# Nanobody substitutions against a DUF2237 domain-containing protein

Target, a DUF2237 domain-containing protein: MPTTEPQKAPSRNVLGQPLATCGREPTNPTTGFYRDGCCNTGPQDLGLHTICCIVDEPFLAASKALGNDLSTPRPEFGFEGLKPGDRWCVCAARWLQVQQAGAACPVVLEATHEETLQIVPFEILIQYAVIPDQLH

Starting nanobody: EVQLLESGGGEVQPGGSLRLSCAASGFTFSSSVMSWYRQAPGKQREWVSVILPSGYPYYAESVKGRFTISRDNAKNTLYLQMSSLRAEDTAVYYCAKFPSPSDPSSNNYWGQGTLVTVKP

The predicted pose of the binder on its target:
Amino acid sequence: MPTTEPQKAPSRNVLGQPLATCGREPTNPTTGFYRDGCCNTGPQDLGLHTICCIVDEPFLAASKALGNDLSTPRPEFGFEGLKPGDRWCVCAARWLQVQQAGAACPVVLEATHEETLQIVPFEILIQYAVIPDQLH
Amino acid sequence: EVQLLESGGGEVQPGGSLRLSCAASGFTFSSSVMSWYRQAPGKQREWVSVILPSGYPYYAESVKGRFTISRDNAKNTLYLQMSSLRAEDTAVYYCAKFPSPSDPSSNNYWGQGTLVTVKP
Repeated sequence: MPTTEPQKAPSRNVLGQPLATCGREPTNPTTGFYRDGCCNTGPQDLGLHTICCIVDEPFLAASKALGNDLSTPRPEFGFEGLKPGDRWCVCAARWLQVQQAGAACPVVLEATHEETLQIVPFEILIQYAVIPDQLH
Repeated sequence: EVQLLESGGGEVQPGGSLRLSCAASGFTFSSSVMSWYRQAPGKQREWVSVILPSGYPYYAESVKGRFTISRDNAKNTLYLQMSSLRAEDTAVYYCAKFPSPSDPSSNNYWGQGTLVTVKP
């Protein structure tokens, strides 16, 4: 856990609940603006990387076509590129852009930071919600 | 036209229960995302609960464990079962229909509300 500064009290998700971790699987890329696996945000996060998405091929392709290439590796930044099924904290405005183009990916509401609501209305976001895994 | 009519509000003691109903017409209820909001005096309207067409519910933290949202698609009716009521639950409760994914409108359709008062 890369904590060089004290983290604040737990952030809230779009349901008003404590913010959950976006990606827990060892094979999932380390995500989050702070690279701590959570879609946390702060004053420095101008892009609002707050939506926990389960990316898929349509989203990745549309995102690339719209100028937000998340699939091509960027070794100079330590970024291996996303694959279908990866969980990633996506910039809220970029997720909305892809949604308007008809290719939004599913979102994990429990892991999506409440600041998302500044950009994406809850009424839109809820329609892409995955149902929580009840068998863990 | 979309019409939403709430009922079931009233006065109740702390710890009491109420069941709100919302009669819906003018749209395909069974395929719609439906929600409850509330507005206390002097506060902004706040989200309480939502239920998907599948019947899957989500709750705001402040009501989770105390409120249950449900729907009866045969009767075009949305419900909110409220239990363990507290003074801070006093508000006008609104039924809302979310826009469909195929409708780019971001505006909800709202009912006129039903008042719930939890006596101190």

The site comprised a helical stretch of the target (F122, E123, I126, Q127, Y128) and the loops around it (L15 to Q17, L109, E110, A129 to Q134). Both chains are numbered sequentially, without an antibody scheme.

All structures and binding outcomes here were predicted computationally, and none was measured. Each candidate carried two nanobody substitutions and was compared with its parent, the best design up to that point.

## F98→L and P101→E

The candidate with F98→L and P101→E scored far below the parent. In CDR3, F98 had rested on target F122, E123 and I126, and P101 on target Q127. No reliable pose emerged, but leucine may have covered the helix less fully, and glutamate may have been repelled by target E123.

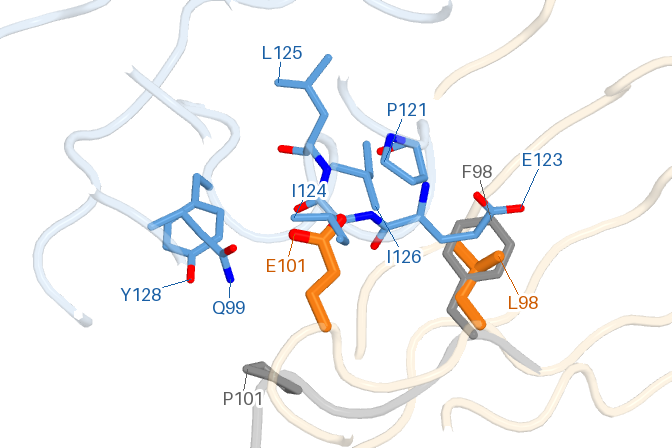
F98→L and P101→E are overlaid on the parent's pose near target E123, I126 and Y128, with old side chains gray, new ones orange and target residues blue. In every panel, a dashed line is a polar contact in that particular model; the discussion ignores those that don't recur across predictions.

## V50→A and L52→Y

V50→A with L52→Y was predicted to destabilize the complex. Both CDR2 residues had touched target I126, and V50 also reached target F122. The candidate's placement was uncertain. Alanine could have left a hydrophobic gap, although its effect could not be separated from the tyrosine's.

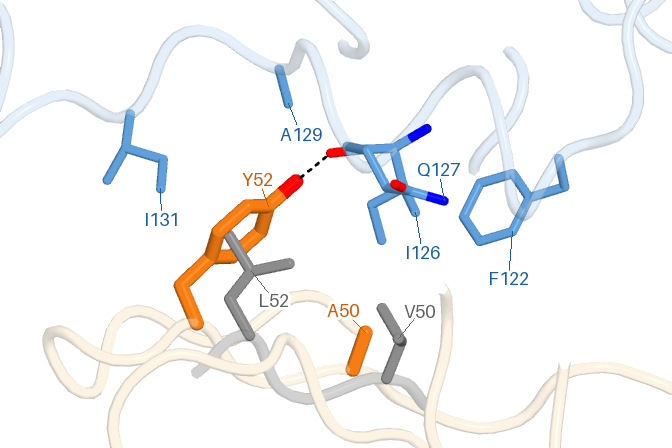
V50→A and L52→Y are shown beside target F122, I126 and I131.

## Y56→T and Y58→V

Predicted affinity was far lower with Y56→T and Y58→V. In CDR2, Y56 had covered target I131 and P132, while Y58 lay against target L15, L109, I126 and A129 and hydrogen-bonded to the V130 backbone. The new contacts were unresolved, but two short, branched side chains probably could not span that surface.

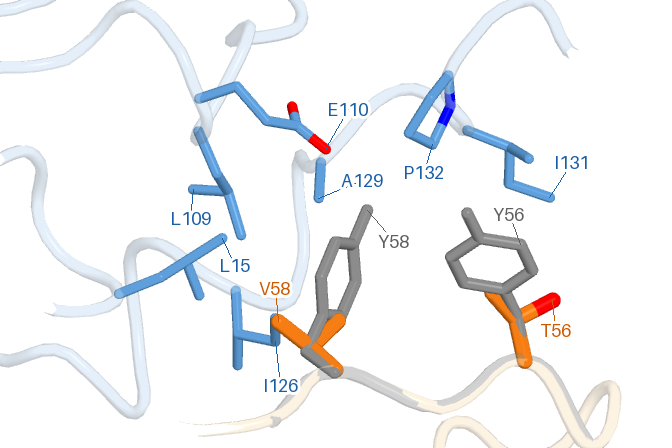
Y56→T and Y58→V are overlaid on the parent's pose near target L15, L109, I131 and P132.

## L52→M and Y58→A

L52→M with Y58→A scored far below the parent and gave no dependable pose. Methionine kept the hydrophobic character that L52 had offered target I126. Alanine removed both the ring and the hydroxyl with which Y58 had engaged the target loops, making it the likelier cause.

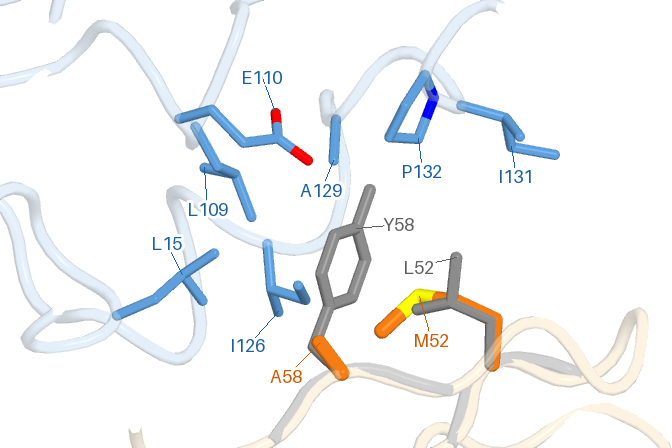
L52→M and Y58→A are laid onto the parent's pose beside target L15, L109 and I126.

## Y56→L and P99→T

Together, Y56→L and P99→T were predicted to destabilize the complex greatly. Y56 had lain over target I131 and P132, and the backbone of P99 had hydrogen-bonded to target Q127. The candidate could not be placed with confidence; a lost aromatic face and a looser CDR3 were both plausible costs.

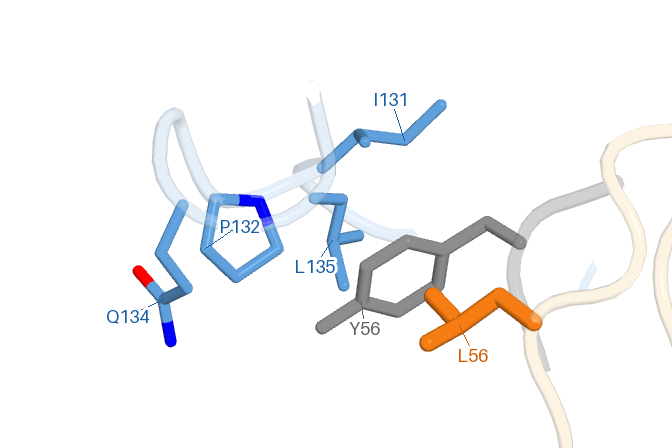
Y56→L appears next to target I131 and P132.

## V50→Y and N108→S

V50→Y and N108→S lowered predicted affinity, and the binding geometry was left uncertain. Tyrosine may have been too bulky for the space valine filled against target F122 and I126. In CDR3, serine may have been too short to replace N108 against target E123.

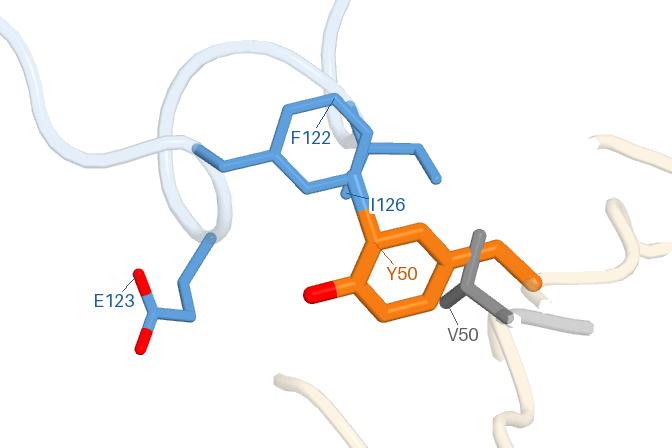
V50→Y is drawn with target F122, E123 and I126.

## P99→G and N108→S

The pairing of P99→G with N108→S scored below the parent. These CDR3 positions had hydrogen-bonded to target Q127 and E123, respectively. Glycine can make the same backbone bond as proline but is much more flexible, so it may have loosened the loop. There was no trustworthy pose to confirm this.

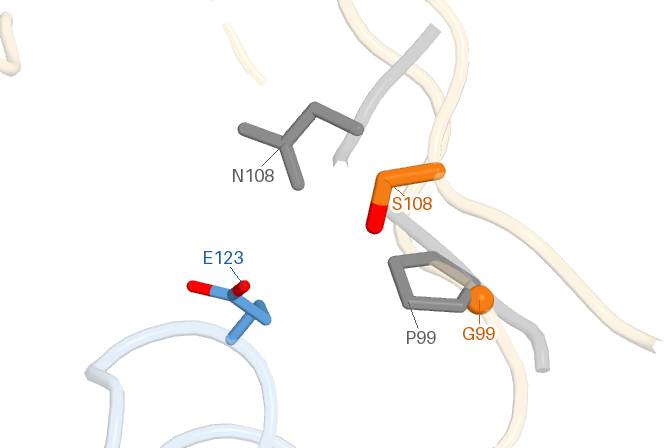
P99→G and N108→S are shown near target E123.

## Y59→R and F98→L

With Y59→R and F98→L, predicted affinity was far lower and no clear pose emerged. Y59 in CDR2 had only grazed target L15 and Q17, whereas F98 sat on the target helix. A second large drop involving F98→L suggested that the ring mattered, though neither candidate isolated it.

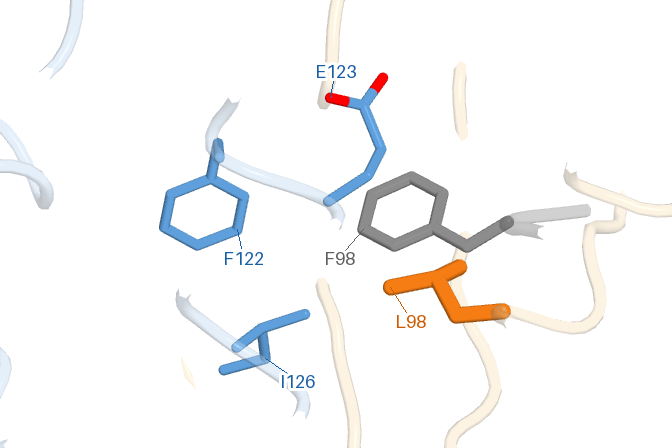
F98→L appears beside target F122, E123 and I126.

## S54→N and P101→R

S54→N with P101→R was predicted to stabilize the complex, and this candidate became the parent. Where P101 had simply touched target Q127, arginine lay along both Q127 and Y128 and hydrogen-bonded to the Q127 backbone. Its length and hydrogen-bond donors plausibly suited the exposed carbonyls at the end of a helix. In CDR2, S54 had made no steady contact and N54 only brushed target I131, so arginine seemed the likelier contributor.

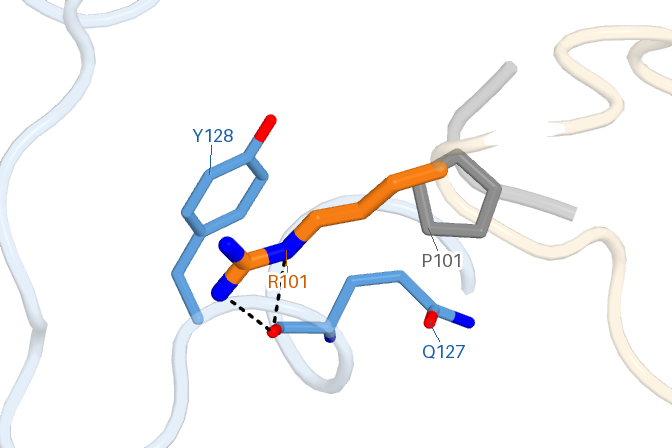
P101→R is shown with target Q127 and Y128.

## V50→L and R101→N

V50→L and R101→N scored far below the new parent, without a reliable placement. Asparagine probably lacked arginine's reach across target Q127 and Y128, and leucine may have crowded target F122 and I126. Smaller and larger replacements for V50 had now both accompanied losses, consistent with a snug fit for valine.

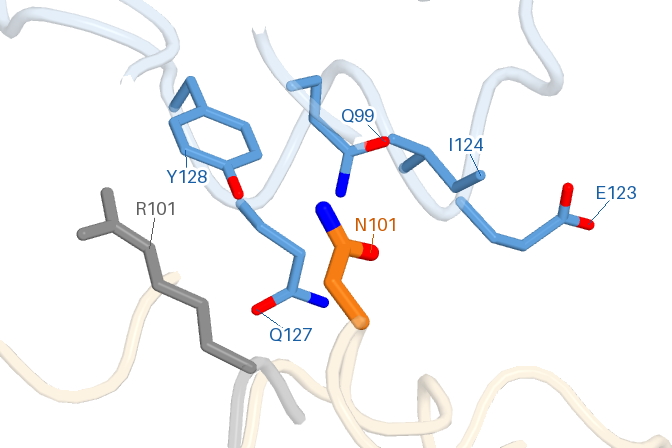
R101→N is overlaid on the parent's pose near target Q127 and Y128.

## L52→Y and N108→Q

Predicted affinity was higher with L52→Y and N108→Q, and both were carried forward. Tyrosine kept leucine's contact with target I126, extended to I131 and hydrogen-bonded to the I126 backbone. Q108 lost asparagine's hydrogen bond to target E123 and only skimmed it.

Nearby, N54 gained a hydrogen bond to the backbone of target P132, Y58 exchanged target I126 and A129 for E110 and I131, and V50 lost contact with target F122. The pattern suggested that a ring with a polar tip suited position 52. The earlier loss with L52→Y may therefore have reflected V50→A or the different parent.

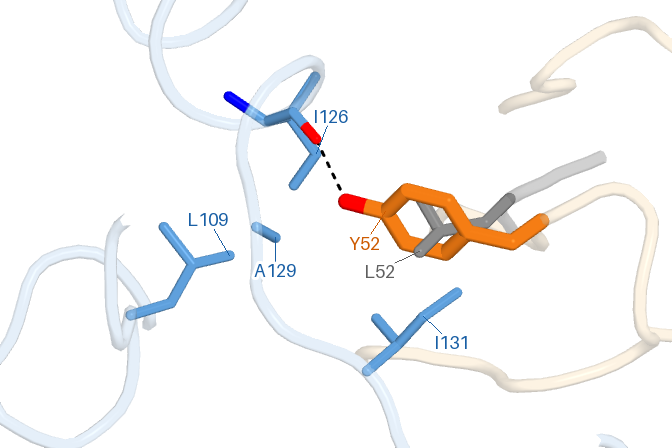
L52→Y is drawn among target L109, I126, A129 and I131.

## N54→S and Y56→N

N54→S with Y56→N was predicted to destabilize the complex severely. N54 had bonded to the backbone of target P132, and Y56 had covered target I131 and P132. The new arrangement was uncertain. Since the starting design had accommodated S54, the likelier problem was a small polar residue facing that nonpolar patch from position 56.

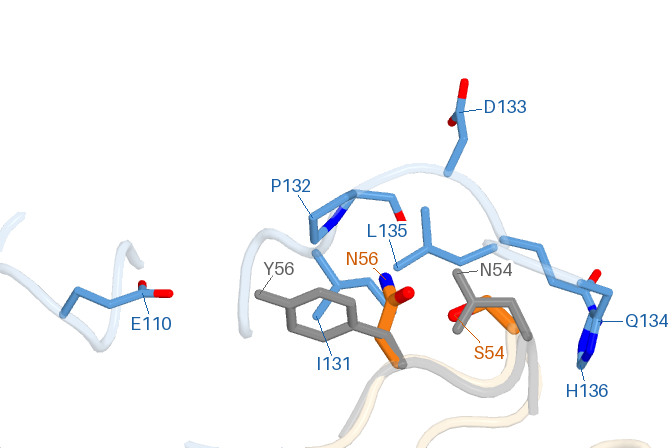
N54→S and Y56→N are laid onto the parent's pose by target I131, P132 and D133.

## Y58→N and F98→M

The candidate carrying Y58→N and F98→M scored far below the parent and had no convincing pose. Y58 had bridged target L15, L109, E110 and I131, and F98 had pressed against target E123 and I126. Removing both rings probably thinned the packing on the loops and the helix at once.

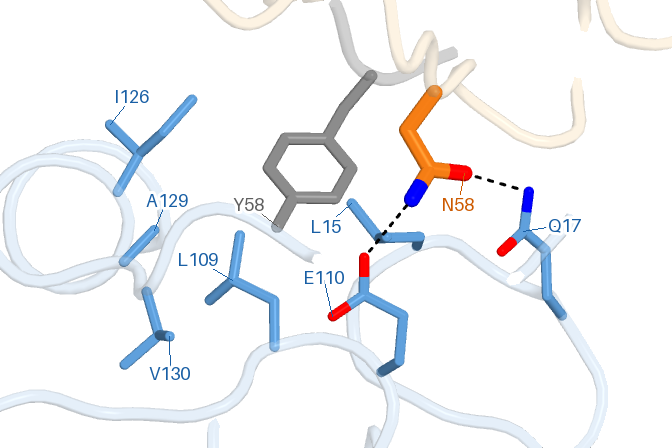
Y58→N appears with target L15, L109, E110 and V130.

## Y52→I and Y59→V

Y52→I and Y59→V gave much lower predicted affinity. Isoleucine still touched target I126 but lost the bond to its backbone and the contact with I131. V59 merely grazed target L15 and Q17, where the Y59 backbone had bonded to Q17.

N54 also lost its bond to target P132, and Y58 left target E110 and I131. New contacts from V33 and Y58 to target I126, and a backbone bond from P99 to target Q127, apparently did not compensate for the reduced hold on the loops.

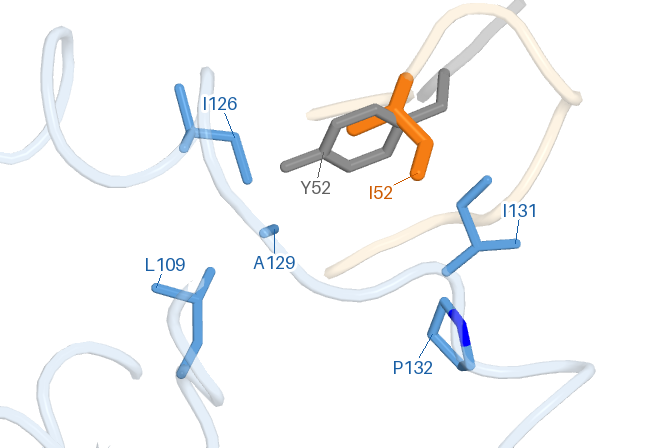
Y52→I is shown near target I126, I131 and P132.

## S32→Y and N107→S

S32→Y with N107→S scored above the parent and replaced it. Neither position 32 in CDR1 nor position 107 in CDR3 made steady target contact before or after. Elsewhere, P99 gained contact with target E123 and a backbone hydrogen bond to target Q127, while framework Y37 lost its bond to target E123. An indirect effect on CDR3 was possible, but the contacts did not clearly explain the gain.

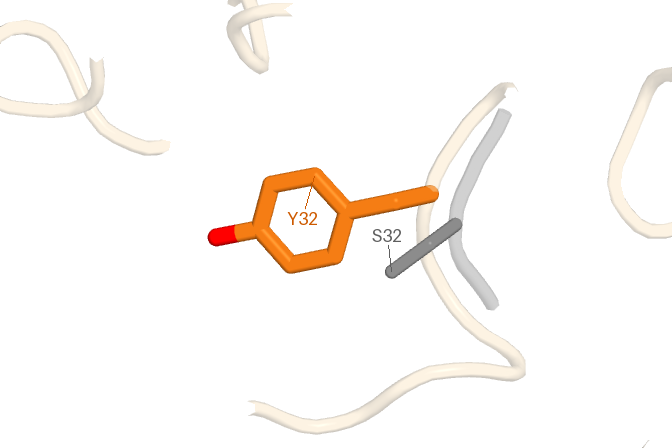
S32→Y is shown with no target residue close enough to draw.

## Y52→R and R101→P

Y52→R and R101→P were predicted to destabilize the complex greatly, leaving its geometry unresolved. Charged arginine was probably a poor substitute for a ring against target I126 and I131. The return to proline likely also gave up the contact between R101 and target Y128.

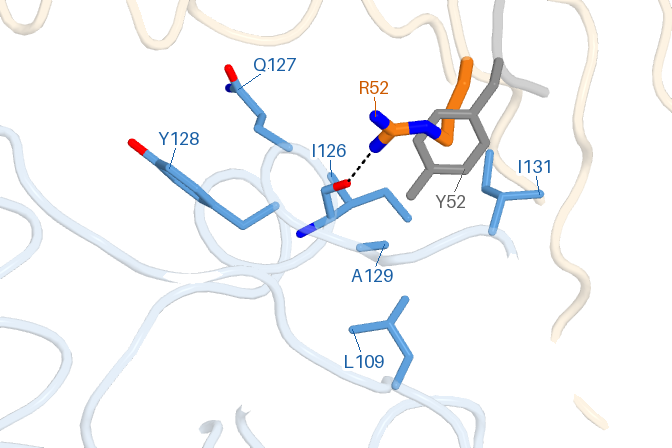
Y52→R is drawn beside target I126, Q127 and I131.

## S32→Y, L52→Y, S54→N, P101→R, N107→S and N108→Q combined

The best design carried these six substitutions, scored far above the starting nanobody and had a confidently predicted interface.

Final nanobody: EVQLLESGGGEVQPGGSLRLSCAASGFTFSSYVMSWYRQAPGKQREWVSVIYPNGYPYYAESVKGRFTISRDNAKNTLYLQMSSLRAEDTAVYYCAKFPSRSDPSSSQYWGQGTLVTVKP

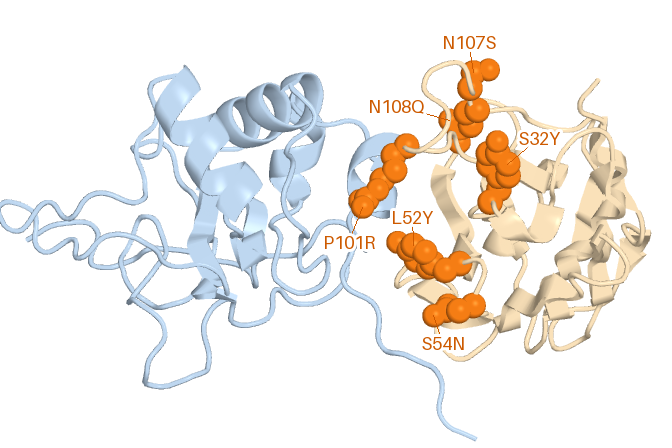
The whole final complex is shown with the target pale blue, the nanobody pale orange and the changed side chains as orange spheres.

The predictions favored aromatic coverage of the target's hydrophobic surface: Y52 on target I126 and I131, Y56 on target I131 and P132, Y58 across target L15, L109, E110 and I131, and F98 on target F122, E123 and I126. Compact V50 and framework W47 completed the packing.

They also favored hydrogen bonds involving backbone atoms, from Y52, Y59 and E61 to target I126, Q17 and L15, respectively. In CDR3, rigid P99 and long R101 both bonded through their backbones to target Q127, with R101 reaching target Y128 and Q108 resting on target E123.

Because substitutions came in pairs, individual preferences remained inferences. On that evidence, the changes to avoid were removing a ring at position 52, 56, 58 or 98, resizing V50, replacing P99, and putting a shorter or acidic residue in place of R101.